Target, a bacterial acyl-CoA thioesterase: MTSNLGSSSGSIHTPLPDQHPTLRVVPMPSDVNYHGDVFGGWIMSQVDIAGAILAVQRARGKVATVAVNSFVFKHPVYQGDVVSFYASIARVGRTSVTVNVEVYAQRKLGDEPAVKVTEANLTYVAVGEDRRPRPLPE

Starting minibinder: MKPFSEAYIKKQTLAKASEATAKFIKKNLKAVLKVLNDMLSFIESGEFNDEKIQKVAEAVFDLAEKAEEEGGDQDDFIEALKNLLFDYAEQ

Predicted complex (target, then binder):
């Protein structure tokens, strides 16, 4: 029996996505509480960086975060985790890029199989030199 | 996710924001709450709503300009909104 409630039994471990991560980082001591749990705010900040990398590339310029469409913490992140972020473009609008970000943790400095810890979906808007929304390039 | 309340924003120290930005946010709670709550809830039926996204983005930048007029910095204000949004989403 598994603690994973995705309607199947088994381990919470999962393979990493078959792609290069957008970010791969280890939390610093200042990113954890005294129990060794990584603050959710740190995870959100890294998710935003990962999503913005894709959005900046698509917009060929500055973007601003304008929406958190969903953000789901599935499992804690701990001190000593290697945390990998996988961003992908979900939708492209006239001025906006919406991205999915999946987050995986590998315990004990990557010695253990991955656990999916977070899913997120965020929307970015391309920003012109006048600091206003602008159309994305073709 | 539950909407932001004035009580929640009033309790935040906003330690990463400048004093001017923190003052502006706490002075302009209604406007800031509306923008933050719009930033939390965009999804309509799974279809992309460009017009609503653009309106929220413009509202963010309108407030950022007002914050600058009152002694803050636009980028600092936008970052403060993001931090409020992210800290709230953690809960």
């Amino acid at each position: 029996m598994t603690s994973n409630l995705g309607s199947s039994s088994g381990s919470i471990h999962t393979p990493l996505p078959d792609q290069h991560p957008t970010l791969r980082v280890v939390p610093m001591p200042s990113d954890v509480n005294y129990h060794g749990d990584v603050f959710g705010g740190w995870i959100m900040s890294q998710v935003d960086i990962a999503g913005a990398i894709l959005a900046v590339q698509r917009a060929r310029g500055k973007v601003a975060t304008v929406a958190v469409n969903s953000f789901v913490f599935k499992h804690p992140v701990y001190q000593g985790d290697v945390v990998s972020f996988y961003a992908s473009i979900a939708r492209v609008g006239r001025t906006s890029v919406t991205v999915n970000v999946e987050v995986y943790a590998q315990r004990k400095l990557g010695d253990e199989p991955a656990v999916k810890v977070t899913e997120a979906n965020l929307t970015y808007v391309a920003v012109g030199e006048d600091r206003r929304p602008r159309p994305l390039p073709e | 996710m539950k909407p932001f309340s004035e009580a929640y924003i009033k309790k935040q120290t906003l330690a990463k924001a400048s004093e001017a930005t923190a003052k502006f946010i706490k002075k302009n709670l209604k406007a800031v709450l509306k923008v933050l709550n719009d930033m939390l809830s965009f999804i309509e039926s799974g279809e992309f709503n460009d017009e609503k996204i653009q309106k929220v983005a413009e509202a963010v930048f309108d407030l950022a300009e007002k914050a600058e007029e009152e002694g803050g910095d636009q980028d600092d204000f936008i970052e403060a909104l993001k931090n409020l949004l992210f800290d709230y989403a953690e809960q």

All structures and binding changes described here are computational predictions, not experimental observations.

## Design 1

What does K82N do to the starting binder, the first template?

Prediction: A large loss of affinity is expected. Binder Lys82 forms a salt bridge with target Asp48 and rests against Thr65. Shorter, neutral asparagine cannot keep that charge pairing, which may be why no reliable binding mode emerges.

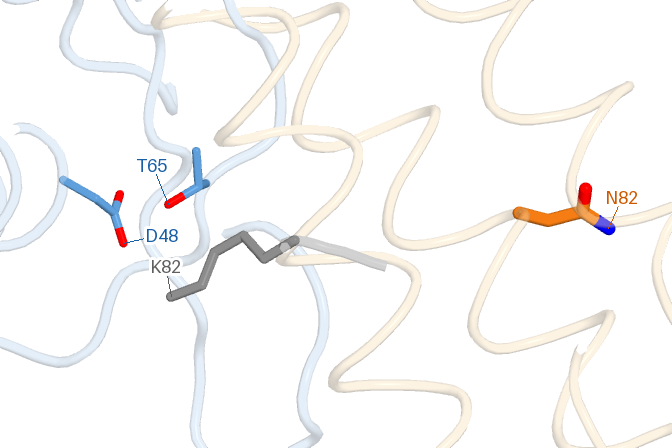
K82N overlaid on the template's pose, with the old side chain gray, the new one orange, and target Asp48 and Thr65 blue. In every panel, a dashed line is a polar contact in that particular model; some don't hold up in repeat predictions, and the text doesn't count them.

## Design 2

How do F42W and F61L fare together?

Prediction: The modelled interface deteriorates sharply, leaving the binder's placement uncertain. Binder Phe42 lies against target Val66 and Ala67, and binder Phe61 against target Ala64, Val127, Arg131 and Arg132. Tryptophan may crowd the first site, or leucine underfill the second.

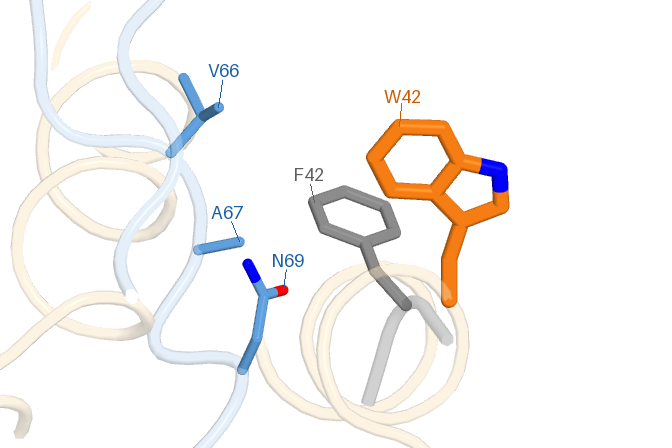
F42W overlaid beside target Val66, Ala67 and Asn69.

## Design 3

What follows from G46E with D50Q?

Prediction: The pair is computed to be strongly unfavorable, with no dependable complex. Binder Gly46 makes no lasting contact, and binder Asp50 only grazes target Gly93, Arg94 and Ser96, so contacts explain little. The binder's loop may need glycine's flexibility.

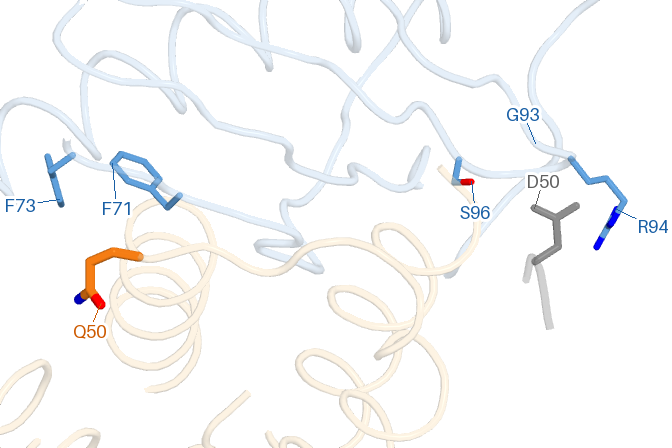
D50Q overlaid beside target Gly93, Arg94 and Ser96.

## Design 4

Does N83Q alter binding?

Prediction: It is expected to enhance affinity, and this design becomes the template. Binder Asn83 has no steady partner, whereas glutamine, one methylene longer, just reaches target Ser45. That light touch hardly explains the result, especially as binder Phe42 and Lys82 lose some packing.

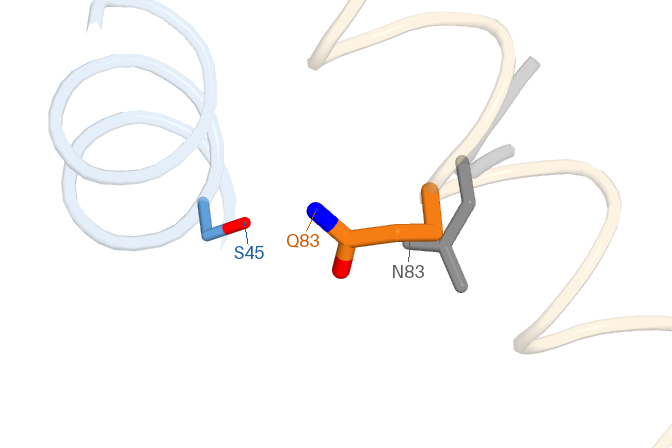
N83Q with target Ser45.

## Design 5

What happens with S41T and F48D?

Prediction: Modelled affinity holds about level, and the template stays. Binder Asp48 forms a salt bridge with target Arg91, which phenylalanine only brushed. However, binder Thr41 loses serine's hydrogen bonds to target Asn69 and the Val68 backbone, so the effects may cancel.

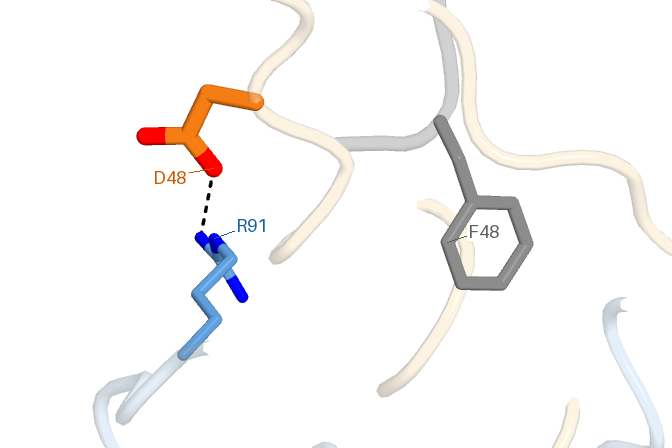
F48D with target Arg91, the template overlaid on the new pose.

## Design 6

How does the binder respond to L40R and A89G?

Prediction: The pair is computed to be neutral and is not kept. Binder residue 40 skims target Val68 either way. Binder Gly89 gives up alanine's faint contacts with target Met44, Phe71 and Phe73, which probably contribute little.

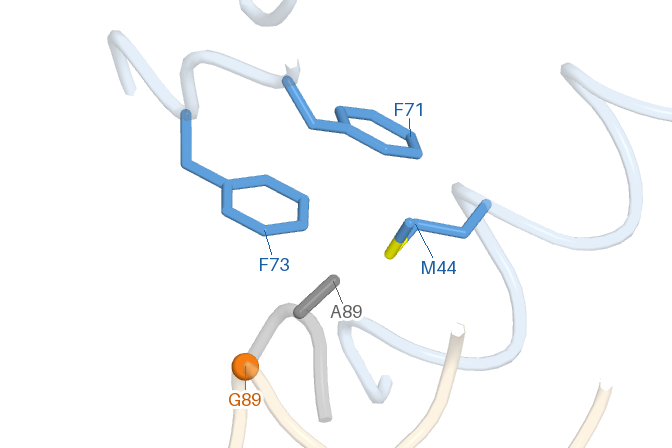
A89G with target Met44, Phe71 and Phe73.

## Design 7

What is the effect of I43D?

Prediction: A large predicted loss follows, and the binder cannot be placed reliably. Its Ile43 sits against target Asn69. Aspartate removes that nonpolar surface and may put a charge where shedding water is costly.

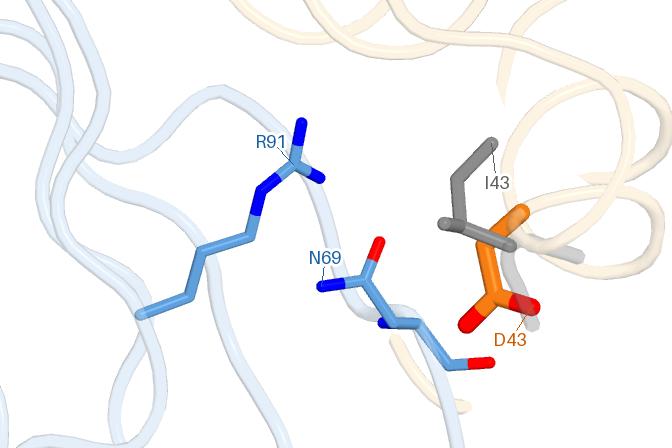
I43D overlaid beside target Asn69 and Arg91.

## Design 8

Where do D50N and D75I lead?

Prediction: They are expected to reduce affinity greatly, with no convincing bound arrangement. In this template, binder Asp50 contacts target Gly93 and hydrogen-bonds to the Arg94 backbone, while binder Asp75 pairs with target Arg131. Both changes remove negative charge near arginine-bearing loops, and either could be responsible.

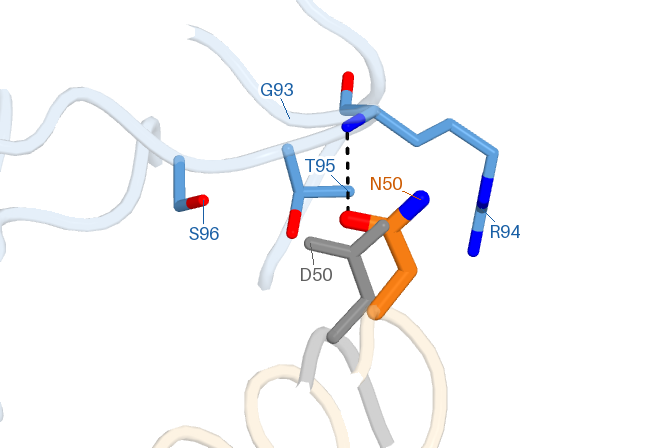
D50N with target Gly93, Arg94, Thr95 and Ser96.

## Design 9

What about D50G with F86S?

Prediction: The modelled interface deteriorates severely, and docking becomes uncertain. Binder Phe86 covers target Met44, Ser45, Asp48 and Val68, a patch serine is probably too small to fill. Glycine also removes the binder's Asp50 side chain from beside target Arg94, so the cause is unresolved.

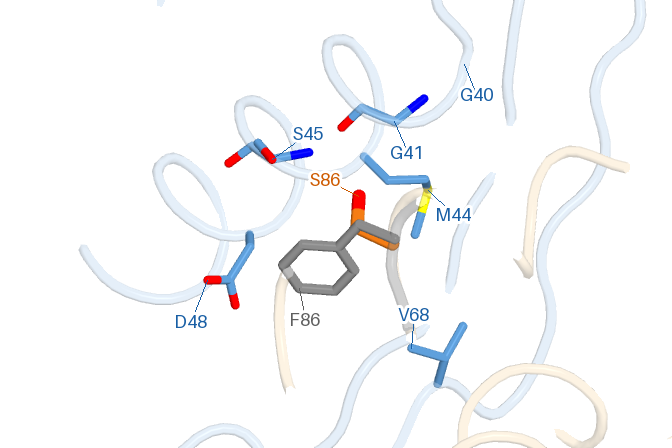
F86S overlaid beside target Met44, Ser45, Asp48 and Val68.

## Design 10

How does F48D fare alongside Q83A?

Prediction: Computed affinity scarcely moves, and neither change is retained. This time binder Asp48 only grazes target Arg91, with no salt bridge, and binder Ala83 loses the light contact with target Ser45. Both positions seem peripheral here.

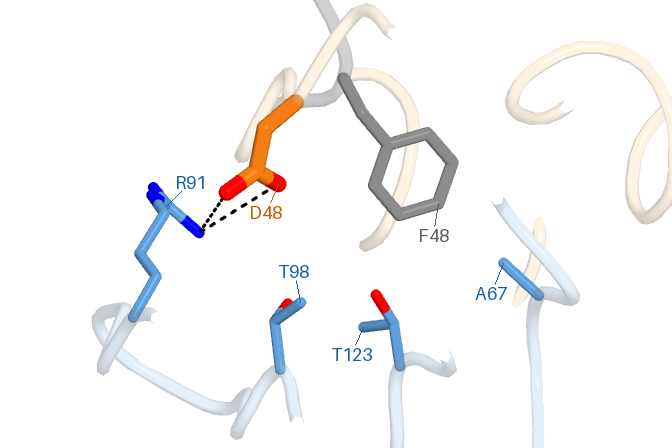
F48D with target Ala67, Arg91, Thr98 and Thr123.

## Design 11

What does L40Q do?

Prediction: No appreciable gain or loss is predicted, so the template stands. Like leucine and arginine, glutamine at binder position 40 merely brushes target Val68, suggesting that this side chain adds little to the interface.

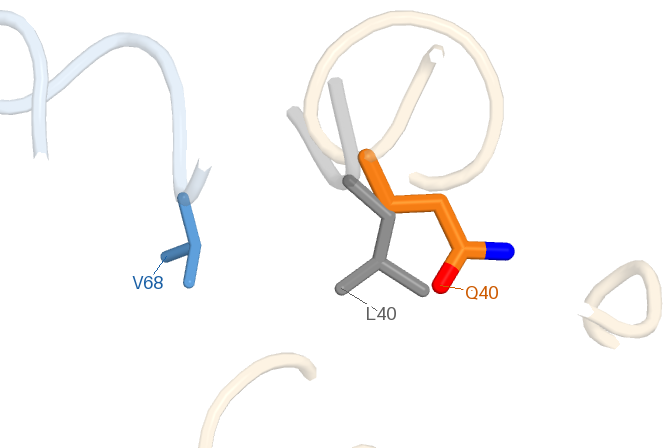
L40Q with target Val68.

## Design 12

How does A89I compare with the template?

Prediction: The modelled interface improves, and the change is carried forward. Where alanine hardly reached the target, binder Ile89 nestles against target Met44 and Val68, plausibly filling spare hydrophobic space. Elsewhere, binder Glu68 gains a salt bridge with target Arg131.

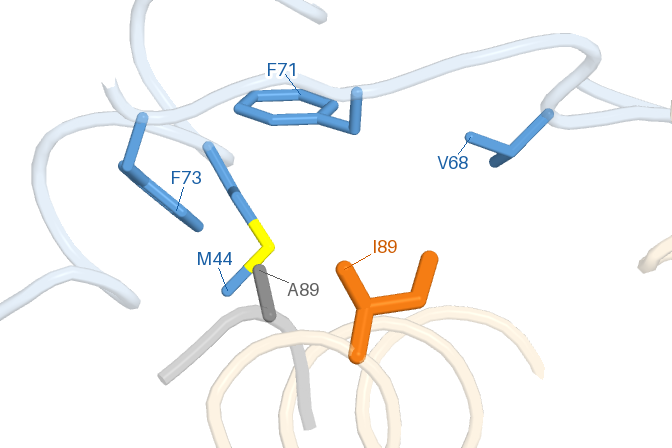
A89I with target Met44, Val68, Phe71 and Phe73.

## Design 13

What results from M39G?

Prediction: It is expected to reduce affinity and is dropped. Binder Met39 leans on target Val66, whereas glycine only skims Val66 and Ala67. Lost nonpolar contact and glycine's poor helix propensity could both contribute.

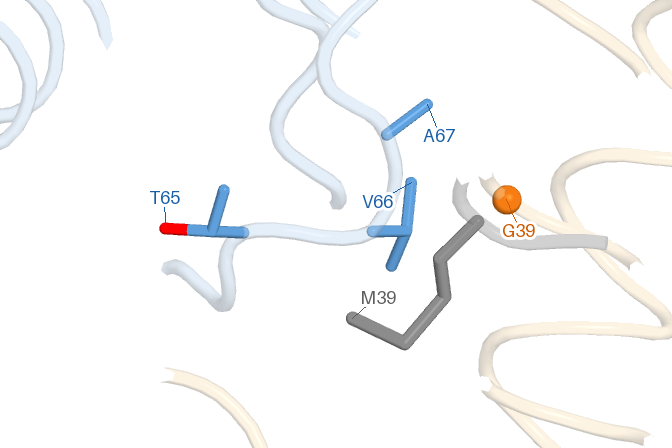
M39G with target Thr65, Val66 and Ala67.

## Design 14

What does K82N do in a template carrying N83Q and A89I?

Prediction: The predicted loss is again large, with no trustworthy placement. Binder Lys82 still engages target Asp48 and Thr65 in this template, and the added packing nearby apparently cannot replace its salt bridge and reach.

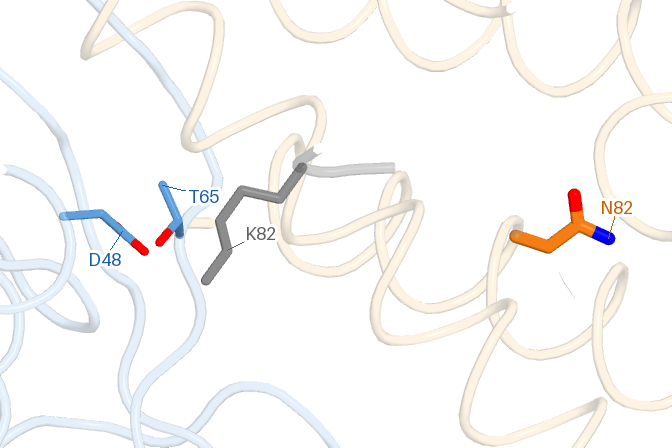
K82N overlaid beside target Asp48 and Thr65.

## Design 15

How is F42Y received?

Prediction: It is computed to be highly unfavorable. Binder Phe42 now contacts target Asn69, but tyrosine meets Ala67 instead, and binder Leu85 loses its packing against target Val68. The added hydroxyl may be hard to accommodate; a tight site would also fit the design containing F42W.

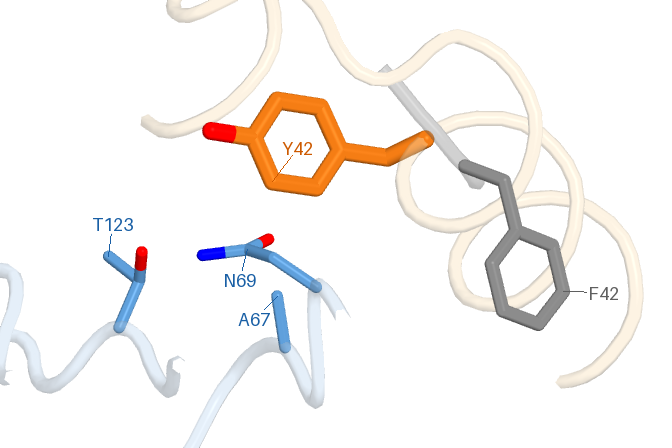
F42Y with target Ala67, Asn69 and Thr123, the template overlaid on the new pose.

## Design 16

What comes of L40I with E58Q?

Prediction: Expected affinity falls steeply. Binder Glu58 forms a salt bridge with target Arg132 and rests on Pro133, while neutral glutamine only grazes both. Binder residue 40 has no stable contact before or after, so the lost charge is the likelier cause, though it is not tested alone.

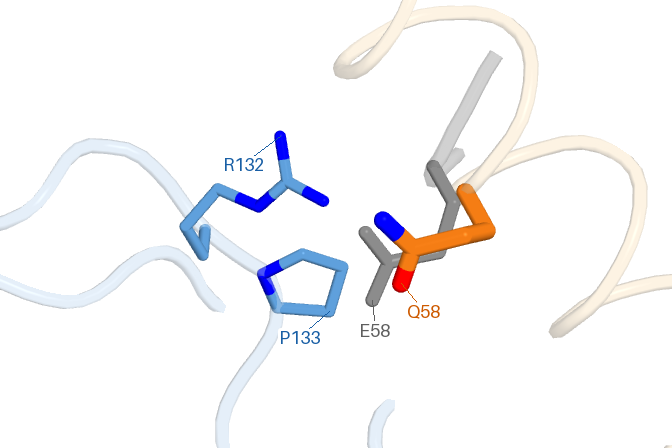
E58Q with target Arg132 and Pro133.

## Design 17

What do Q54E and V60M do together?

Prediction: A predicted gain makes this the template. Binder Glu54 keeps glutamine's hydrogen bond to target Thr95, adding a salt bridge with Arg94 and packing against Thr95 and Pro133. Binder Met60 reaches target Val66, which valine did not. Charge pairing, nonpolar contact or both may account for the gain.

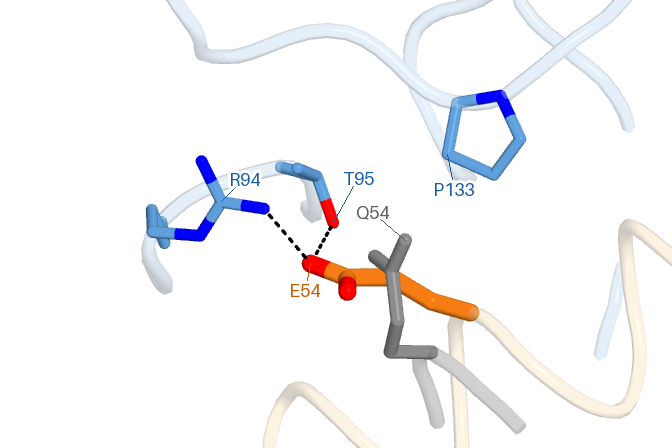
Q54E with target Arg94, Thr95 and Pro133.

## Design 18

How do E79S and E90W affect binding?

Prediction: The pair is computed to be favorable, and both join the template. Binder Trp90 gives up glutamate's hydrogen bonds to the backbone of target Gly40 and Gly41, but spreads over target Gly40, Ile43 and Phe73. Binder residue 79 has no steady contact either way, so aromatic packing is the likelier explanation, although the changes are not separated.

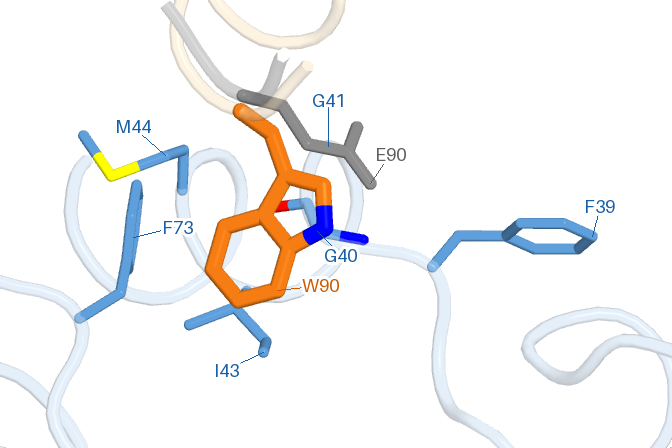
E90W with target Gly40, Gly41, Ile43 and Phe73.

## Design 19

What is the outcome of D87Y?

Prediction: The modelled interface deteriorates, and the template is retained. Binder Tyr87 presses on target Gly41, which aspartate only brushed, while binder Ala57 loses its packing against target Val125. Other contacts are gained, so these shifts do not clearly explain the result.

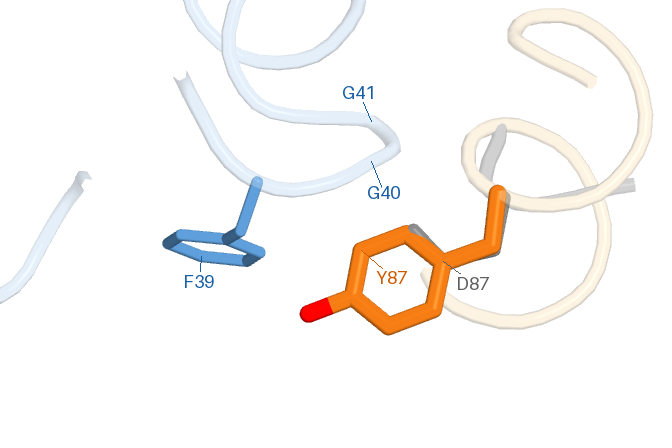
D87Y with target Phe39, Gly40 and Gly41.

## What the predictions favor

Design 18 is the best overall, with a large predicted gain over the start from N83Q, A89I, Q54E, V60M, E79S and E90W combined.

Its sequence: MKPFSEAYIKKQTLAKASEATAKFIKKNLKAVLKVLNDMLSFIESGEFNDEKIEKVAEAMFDLAEKAEEEGGDQDDFISALKQLLFDYIWQ

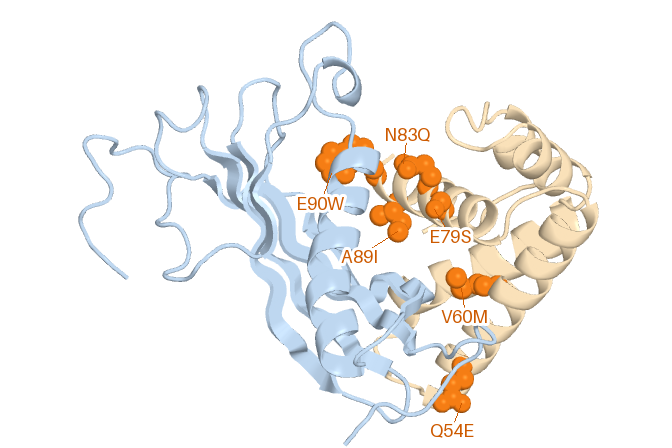
The final complex, with the target pale blue, the binder pale orange and side chains that differ from the start as orange spheres.

The predictions favor complementary charges. The clearest case is binder Lys82 opposite target Asp48. Acidic side chains also appear to suit the target's arginines: binder Glu54 meets target Arg94, binder Glu58, Asp62 and Glu65 meet target Arg132, and binder Asp75 meets target Arg131.

They also favor substantial nonpolar side chains. Binder Phe86, Ile89 and Trp90 cover the target surface around Met44, Val68 and Phe73, while binder Phe42, Met60 and Phe61 line the target strand from Ala64 to Ala67. Binder Met39 and Ile43 are worth keeping, whereas position 48 appears more tolerant.

On the binder, the predictions argue against asparagine at 82, tyrosine at 42, aspartate at 43, glycine at 39 and tyrosine at 87. Replacing its Gly46, Asp50, Glu58, Phe61, Asp75 or Phe86 also looks risky, though that evidence comes only from paired changes.